The target was the energy transducer TonB from Xanthomonas.

Target sequence: MDVLPIEMAEYRKVSQPNYLREARDAGEQGIVIVRVLVDELGYPKGLKVMRSTAGQLLTAEALRAISTWQFKPAMRNGNAVKGALLVPIYFFLDGMPPSLKQWRSMGGSQRPDA

Starting nanobody, numbered sequentially along the chain: QVQLQESGGGLVQAGGSLRLSCAASGSIISDYSMGWYRQAPGKQRELVAHSYRYGRTYYADSVKGRFTISRDNAKNTVYLQMNSLKPEDTAVYYCNADGFVDPDSVGDYWGQGTQVTVSS

All structures and binding outcomes here were computed rather than measured, and experiments might show otherwise.

With Y52L, R56Q and F100W in place, the nanobody was predicted to engage the target less well than the starting design did. These swaps removed an aromatic ring and a positive charge from CDR2 and enlarged a ring in CDR3. Neither design had a reliable placement on the target, so contacts could not explain the difference. The starting design remained the parent sequence.

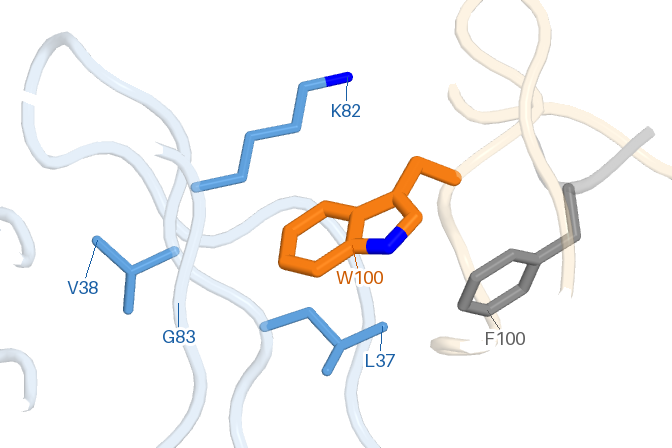
Binder swap F100W near target Leu37, Val38 and Lys82, with the old binder overlaid on the new pose, the old side chain gray, the new one orange and target residues blue. In every panel, a dashed line is a polar contact in that particular model; the discussion ignores those that don't recur across predictions.

With Y54G and Y58S, the binder's predicted grip weakened. Both swaps stripped aromatic surface from CDR2, but with no settled pose before or after, the cause stayed unclear. They were discarded.

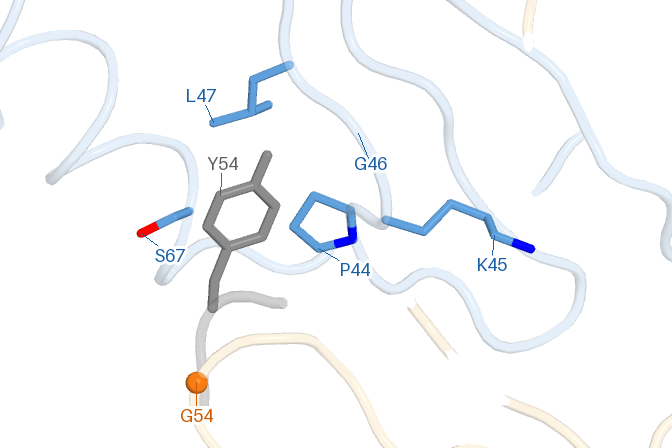
Binder swap Y54G near target Lys45, Leu47 and Ser67.

The Y52K, R56V variant's engagement with the target likely faded, according to the prediction. It moved a positive charge within CDR2 and added a small branched side chain. Again there was no dependable interface to interpret, and the parent sequence stood.

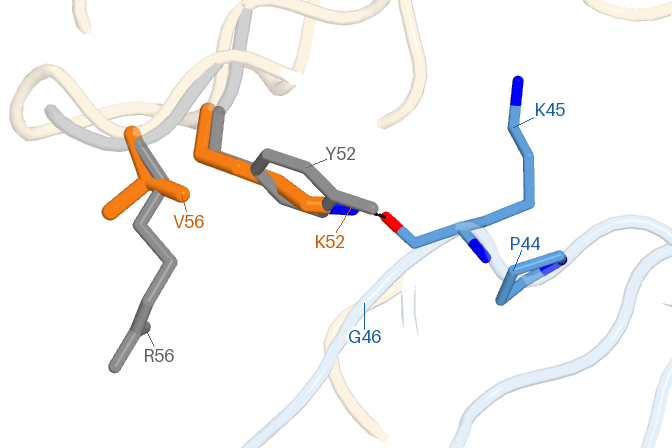
Binder swaps Y52K and R56V near target Pro44, Lys45 and Gly46.

The pairing of S33H and P103L was computed to be favorable, and a defined pose emerged. In CDR1, His33 lay against target Lys45 and hydrogen-bonded to its backbone. In CDR3, Leu103 made a hydrophobic contact with target Leu37. Removing proline may also have freed the loop, although neither swap was tested alone. Both entered the parent sequence.

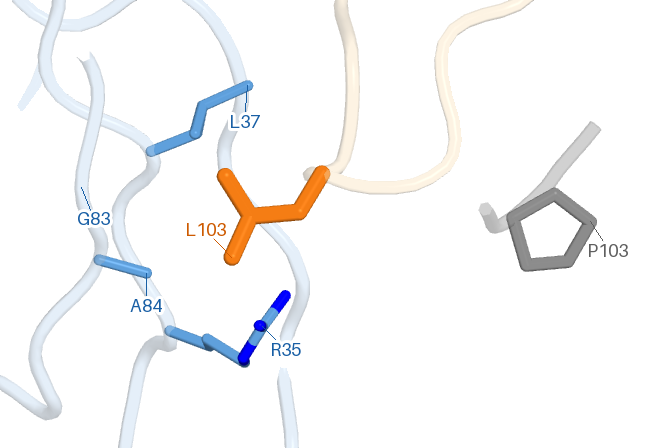
Binder swap P103L near target Arg35, Leu37 and Ala84.

Modeling suggested that Y52S, R53Y and L103F greatly loosened binding relative to the parent sequence. Binder Tyr52 had hydrogen-bonded to target Asp39 and rested against target Tyr43 and Lys45, while binder Leu103 had met target Leu37. Binder Arg53 had lacked a steady partner. The variant lost its defined pose, perhaps partly because serine was too small to cover tyrosine's patch, and it was dropped.

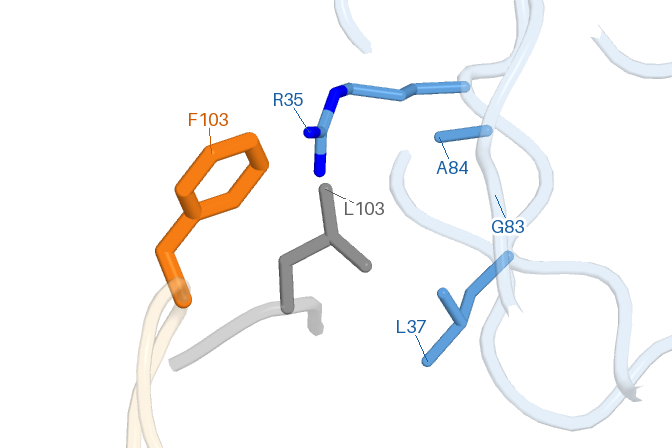
Binder swap L103F near target Arg35, Leu37 and Ala84.

The R56Y, D102T variant showed sharply reduced predicted binding. Binder Arg56 had lain against target Tyr43 and hydrogen-bonded to the backbone of target Thr68, and binder Asp102 had formed a salt bridge with target Arg35. Neutral threonine could not supply that charge pair, though either swap might have explained why the pose became uncertain. Neither was kept.

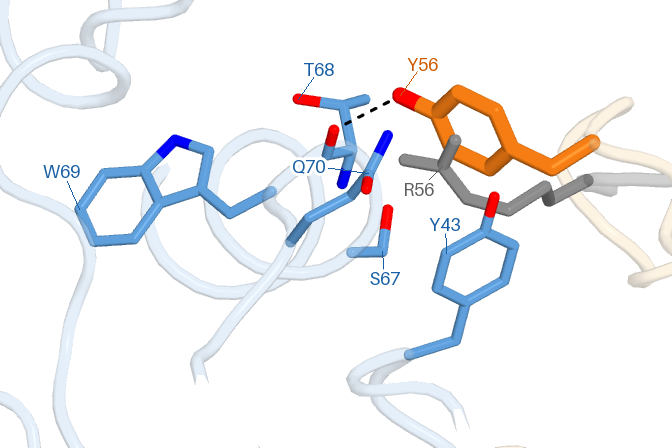
Binder swap R56Y near target Tyr43, Ser67 and Thr68.

With H33S, R53Q and F100W in place, the modeled binder engaged the target better than the parent sequence did. Binder Phe100 had only grazed the surface. Trp100 spread across target Arg35, Val36, Leu37, Gly46, Leu47, Lys48 and Ala84, hydrogen-bonding to the backbone at Arg35 and Gly46. Its larger ring system, which carries a hydrogen-bond donor, plausibly suited this mixture of nonpolar surface and exposed backbone.

Binder Gln53 gained a hydrogen bond to the backbone of target Leu47, while binder Ser33 preserved histidine's contacts with target Lys45. The pose also shifted, moving binder Tyr54 from target Lys45 to Leu63 and taking binder Leu103 off target Leu37. Credit could not be divided among the swaps, and all were carried forward.

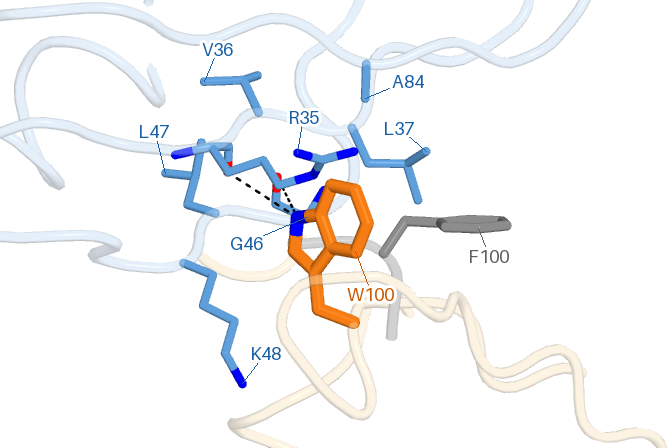
Binder swap F100W near target Arg35, Leu37, Gly46 and Lys48.

With Y52P, R56L and L103D, the binder was expected to grip far less well, and its placement became unreliable. Proline removed the tyrosine that bonded to target Asp39, and leucine's side chain could not take over binder Arg56's hydrogen bonds to the target backbone at Ser67, Thr68 and Trp69. Aspartate put a charge where binder Leu103 had touched target Lys48 and Met50. Any of these might have mattered, and the parent sequence was retained.

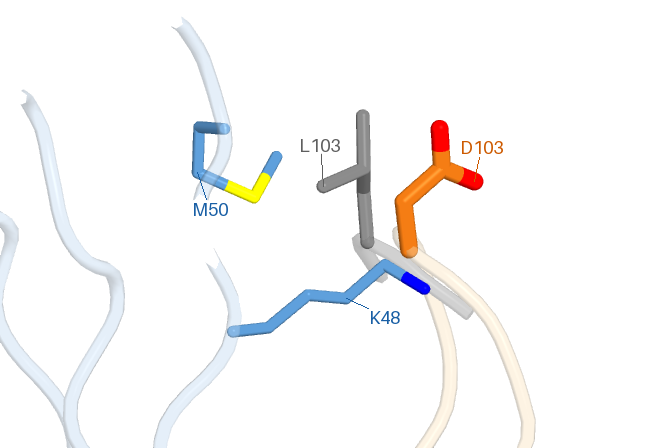
Binder swap L103D near target Lys48 and Met50.

The R56Q, Y58N variant's predicted engagement faded steeply. In the parent sequence, binder Arg56 reached target Tyr43 and the backbone from Ser67 to Trp69, while binder Tyr58 leaned on target Leu41. Shorter amides may have been unable to support that particular arrangement. No clear pose replaced it, and this step was rejected.

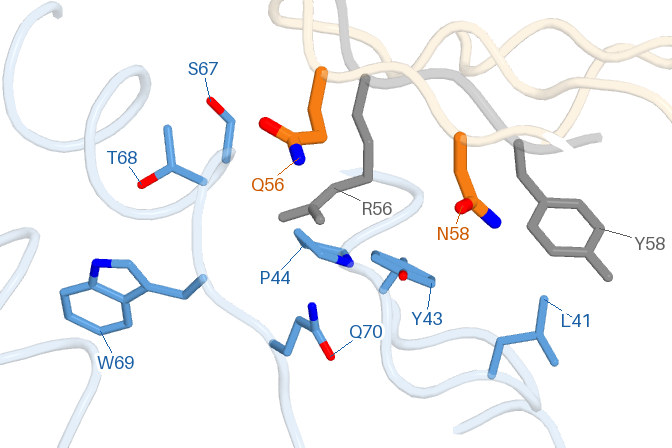
Binder swaps R56Q and Y58N near target Leu41, Tyr43 and Ser67.

Together, Y52L and D98Q were predicted to be favorable, despite giving up polar contacts. Binder Leu52 lost the hydrogen bond to target Asp39 and settled against target Pro44 and Lys45. Binder Gln98 still touched target Lys45 but lacked aspartate's salt bridges to that residue and target Lys82.

A shift in pose may have compensated. Binder Tyr37, in the framework, now hydrogen-bonded to target Lys45, binder His50 met target Tyr43, and binder Asp108 lay against target Lys82. Binder Arg56, meanwhile, lost its hold. This variant became the parent sequence.

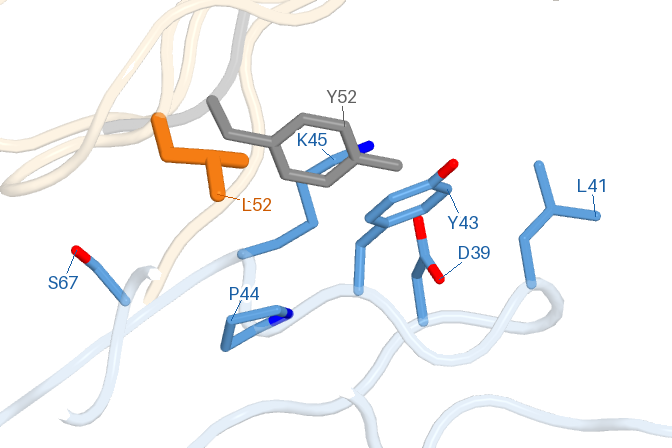
Binder swap Y52L near target Asp39, Pro44 and Lys45.

The modeling indicated that L52Y and Y54Q loosened binding severely, leaving no trustworthy pose. Binder Tyr54 had covered target Leu47 and Leu63, a hydrophobic patch that glutamine probably suited poorly. Tyrosine had been accommodated at binder position 52 earlier, but may have been too bulky beside target Pro44 and Lys45 after the shift. Both swaps were set aside.

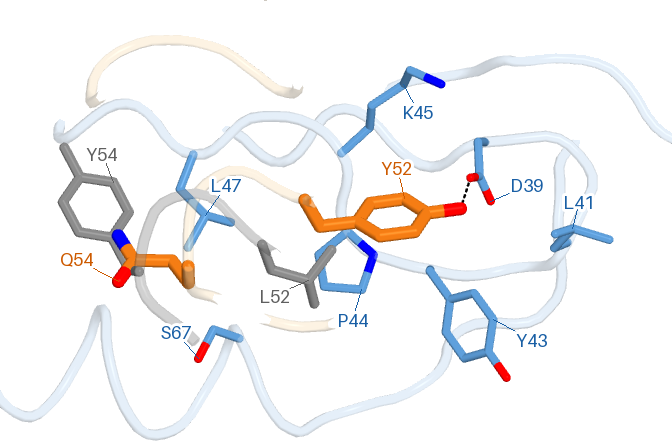
Binder swaps L52Y and Y54Q near target Pro44, Lys45 and Leu47.

The D104E, D108E variant showed reduced computed binding, although each swap merely added a methylene group. Binder Glu108 kept the salt bridge to target Lys82, but binder Glu104 lost the one to target Arg35 and only brushed target Leu4. Binder Trp100 also gained contact with that leucine. The lost bridge suggested that reach mattered as well as charge, and the aspartates stayed.

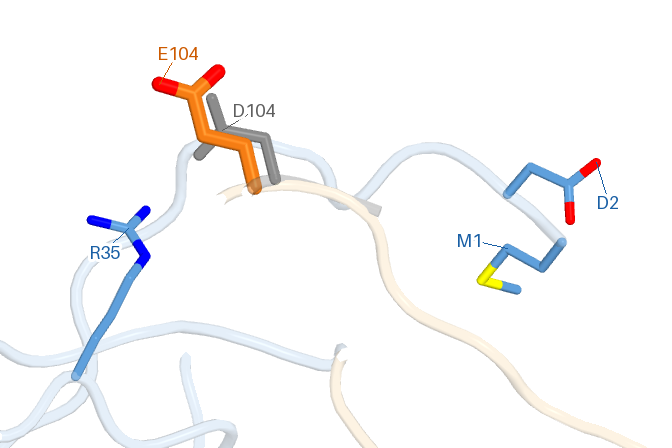
Binder swap D104E near target Met1, Asp2 and Arg35.

With S33D, Y54K and Y58A in place, predicted engagement fell far below that of the parent sequence, and the pose was unresolved. Binder Ser33 had hydrogen-bonded to the backbone of target Lys45, and a charged aspartate side chain cannot act as a donor as serine or histidine can. Lysine replaced the ring covering target Leu47 and Leu63. Binder Tyr58 had only skimmed target Ser67 and Thr68, making its loss a less obvious cause. None was adopted.

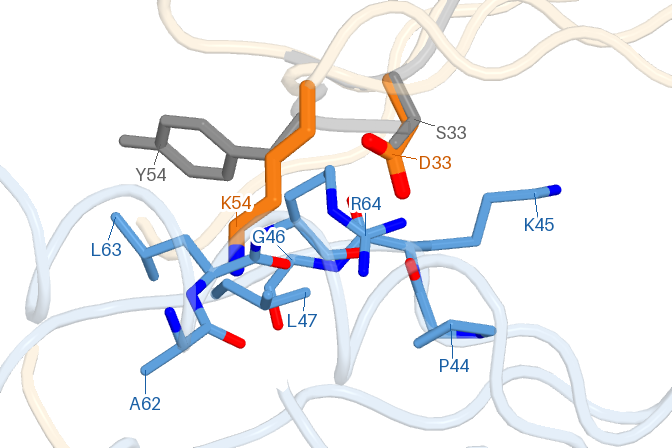
Binder swaps S33D and Y54K near target Lys45, Leu47 and Leu63.

With L52Y, W100L and D104Y, the modeled grip was much poorer. Leucine offered less surface than binder Trp100 and no ring donor, while tyrosine at binder position 104 removed the charge paired with target Arg35. Extra bulk also returned beside target Pro44. The variant could not be placed reliably, the causes could not be separated, and the parent sequence stood.

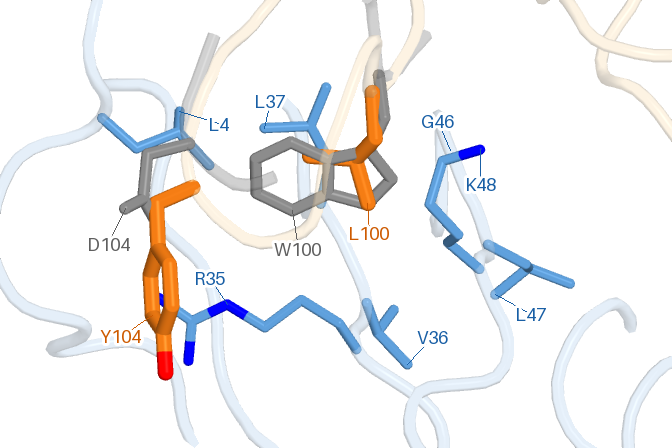
Binder swaps W100L and D104Y near target Arg35, Leu37 and Gly46.

Engagement by the G55L, Y58R variant was expected to fade markedly. Binder Gly55 and Tyr58 had made only glancing contact around target Ser67, so lost contacts hardly explained the disappearance of a defined pose. Leucine might have crowded the target helix or strained a turn that needed glycine, and the added charge might also have interfered. The variant was discarded.

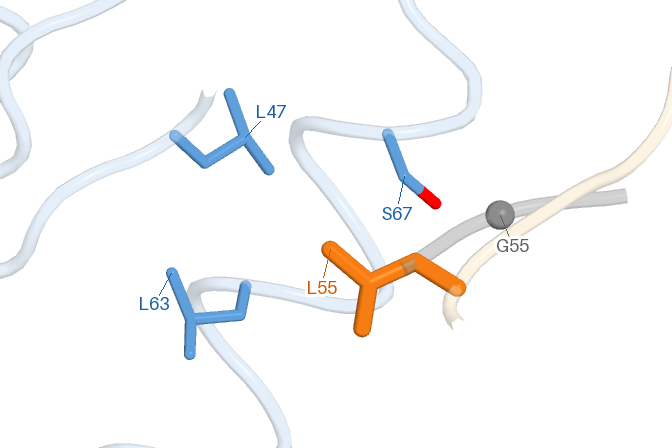
Binder swap G55L near target Leu47, Leu63 and Ser67.

Combining S33D and Y58N was strongly unfavorable in the prediction and gave no settled pose. Binder Tyr58 had been marginal, whereas binder Ser33 had bonded to the backbone of target Lys45. A second setback involving Asp33 suggested that a carboxylate fitted poorly there, though that swap was never isolated. The parent sequence was unchanged.

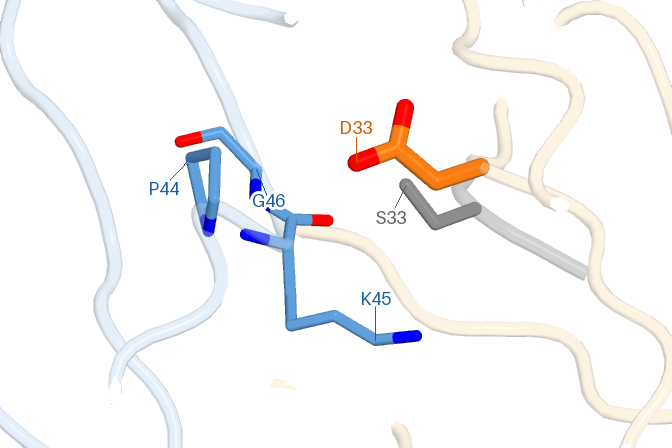
Binder swap S33D near target Pro44, Lys45 and Gly46.

The modeled complex suggested that R56Q, Y58N and L103G tightened binding relative to the parent sequence. Binder Gln56 lay against target Ser67 and Thr68, where arginine had no lasting contact, and binder Asn58 reached target Tyr43. Binder Gly103 gave up leucine's contact with target Met50 and just grazed target Lys48, while binder His50 gained a hydrogen bond to target Lys45.

The same CDR2 pair had fared badly when binder Arg56 and Tyr58 were still well engaged. The intervening shift in pose may have freed them for replacement, although L103G could also have contributed. All the swaps were kept.

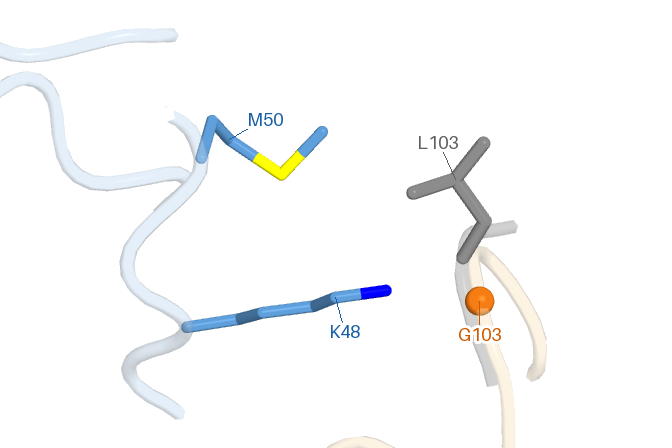
Binder swap L103G near target Lys48 and Met50.

That step gave the best design overall, with a confidently modeled interface and far better predicted binding than the start. It carried Y52L, R53Q, R56Q, Y58N, D98Q, F100W and P103G.

Final sequence: QVQLQESGGGLVQAGGSLRLSCAASGSIISDYSMGWYRQAPGKQRELVAHSLQYGQTNYADSVKGRFTISRDNAKNTVYLQMNSLKPEDTAVYYCNAQGWVDGDSVGDYWGQGTQVTVSS

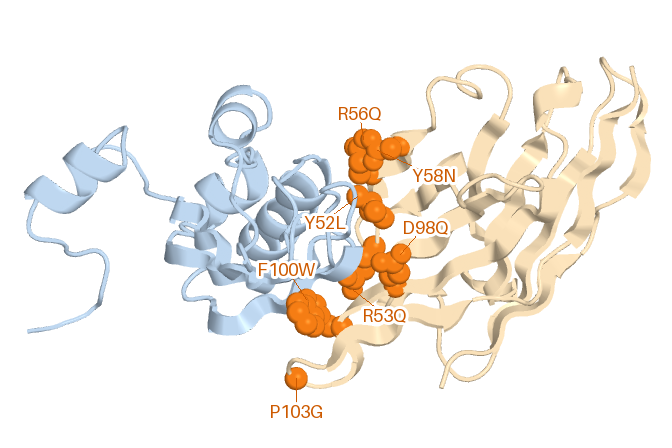
The whole final complex, with the target pale blue, the binder pale orange and side chains that differ from the start as orange spheres.

Overall, the predictions favored a binder that surrounded target Lys45 and hydrogen-bonded to the nearby backbone. That meant a neutral donor at binder position 33, leucine at 52 and glutamine at 53 and 98, supported by binder Tyr37 and His50. Broad surface coverage came from binder Trp100 between target Arg35 and Gly46, binder Tyr54 over target Leu47 and Leu63, and the binder's framework Leu47 against target Leu41 and Tyr43. Aspartates at binder positions 104 and 108 complemented target Arg35 and Lys82, and amides suited binder positions 56 and 58 in the final pose.

The predictions disfavored binders with aspartate at 33, bulk at 55, no ring at 54, leucine at 100 or longer acids at 104 and 108. Because every step combined swaps, these preferences were inferences, tied to the surrounding sequence and the pose it adopted.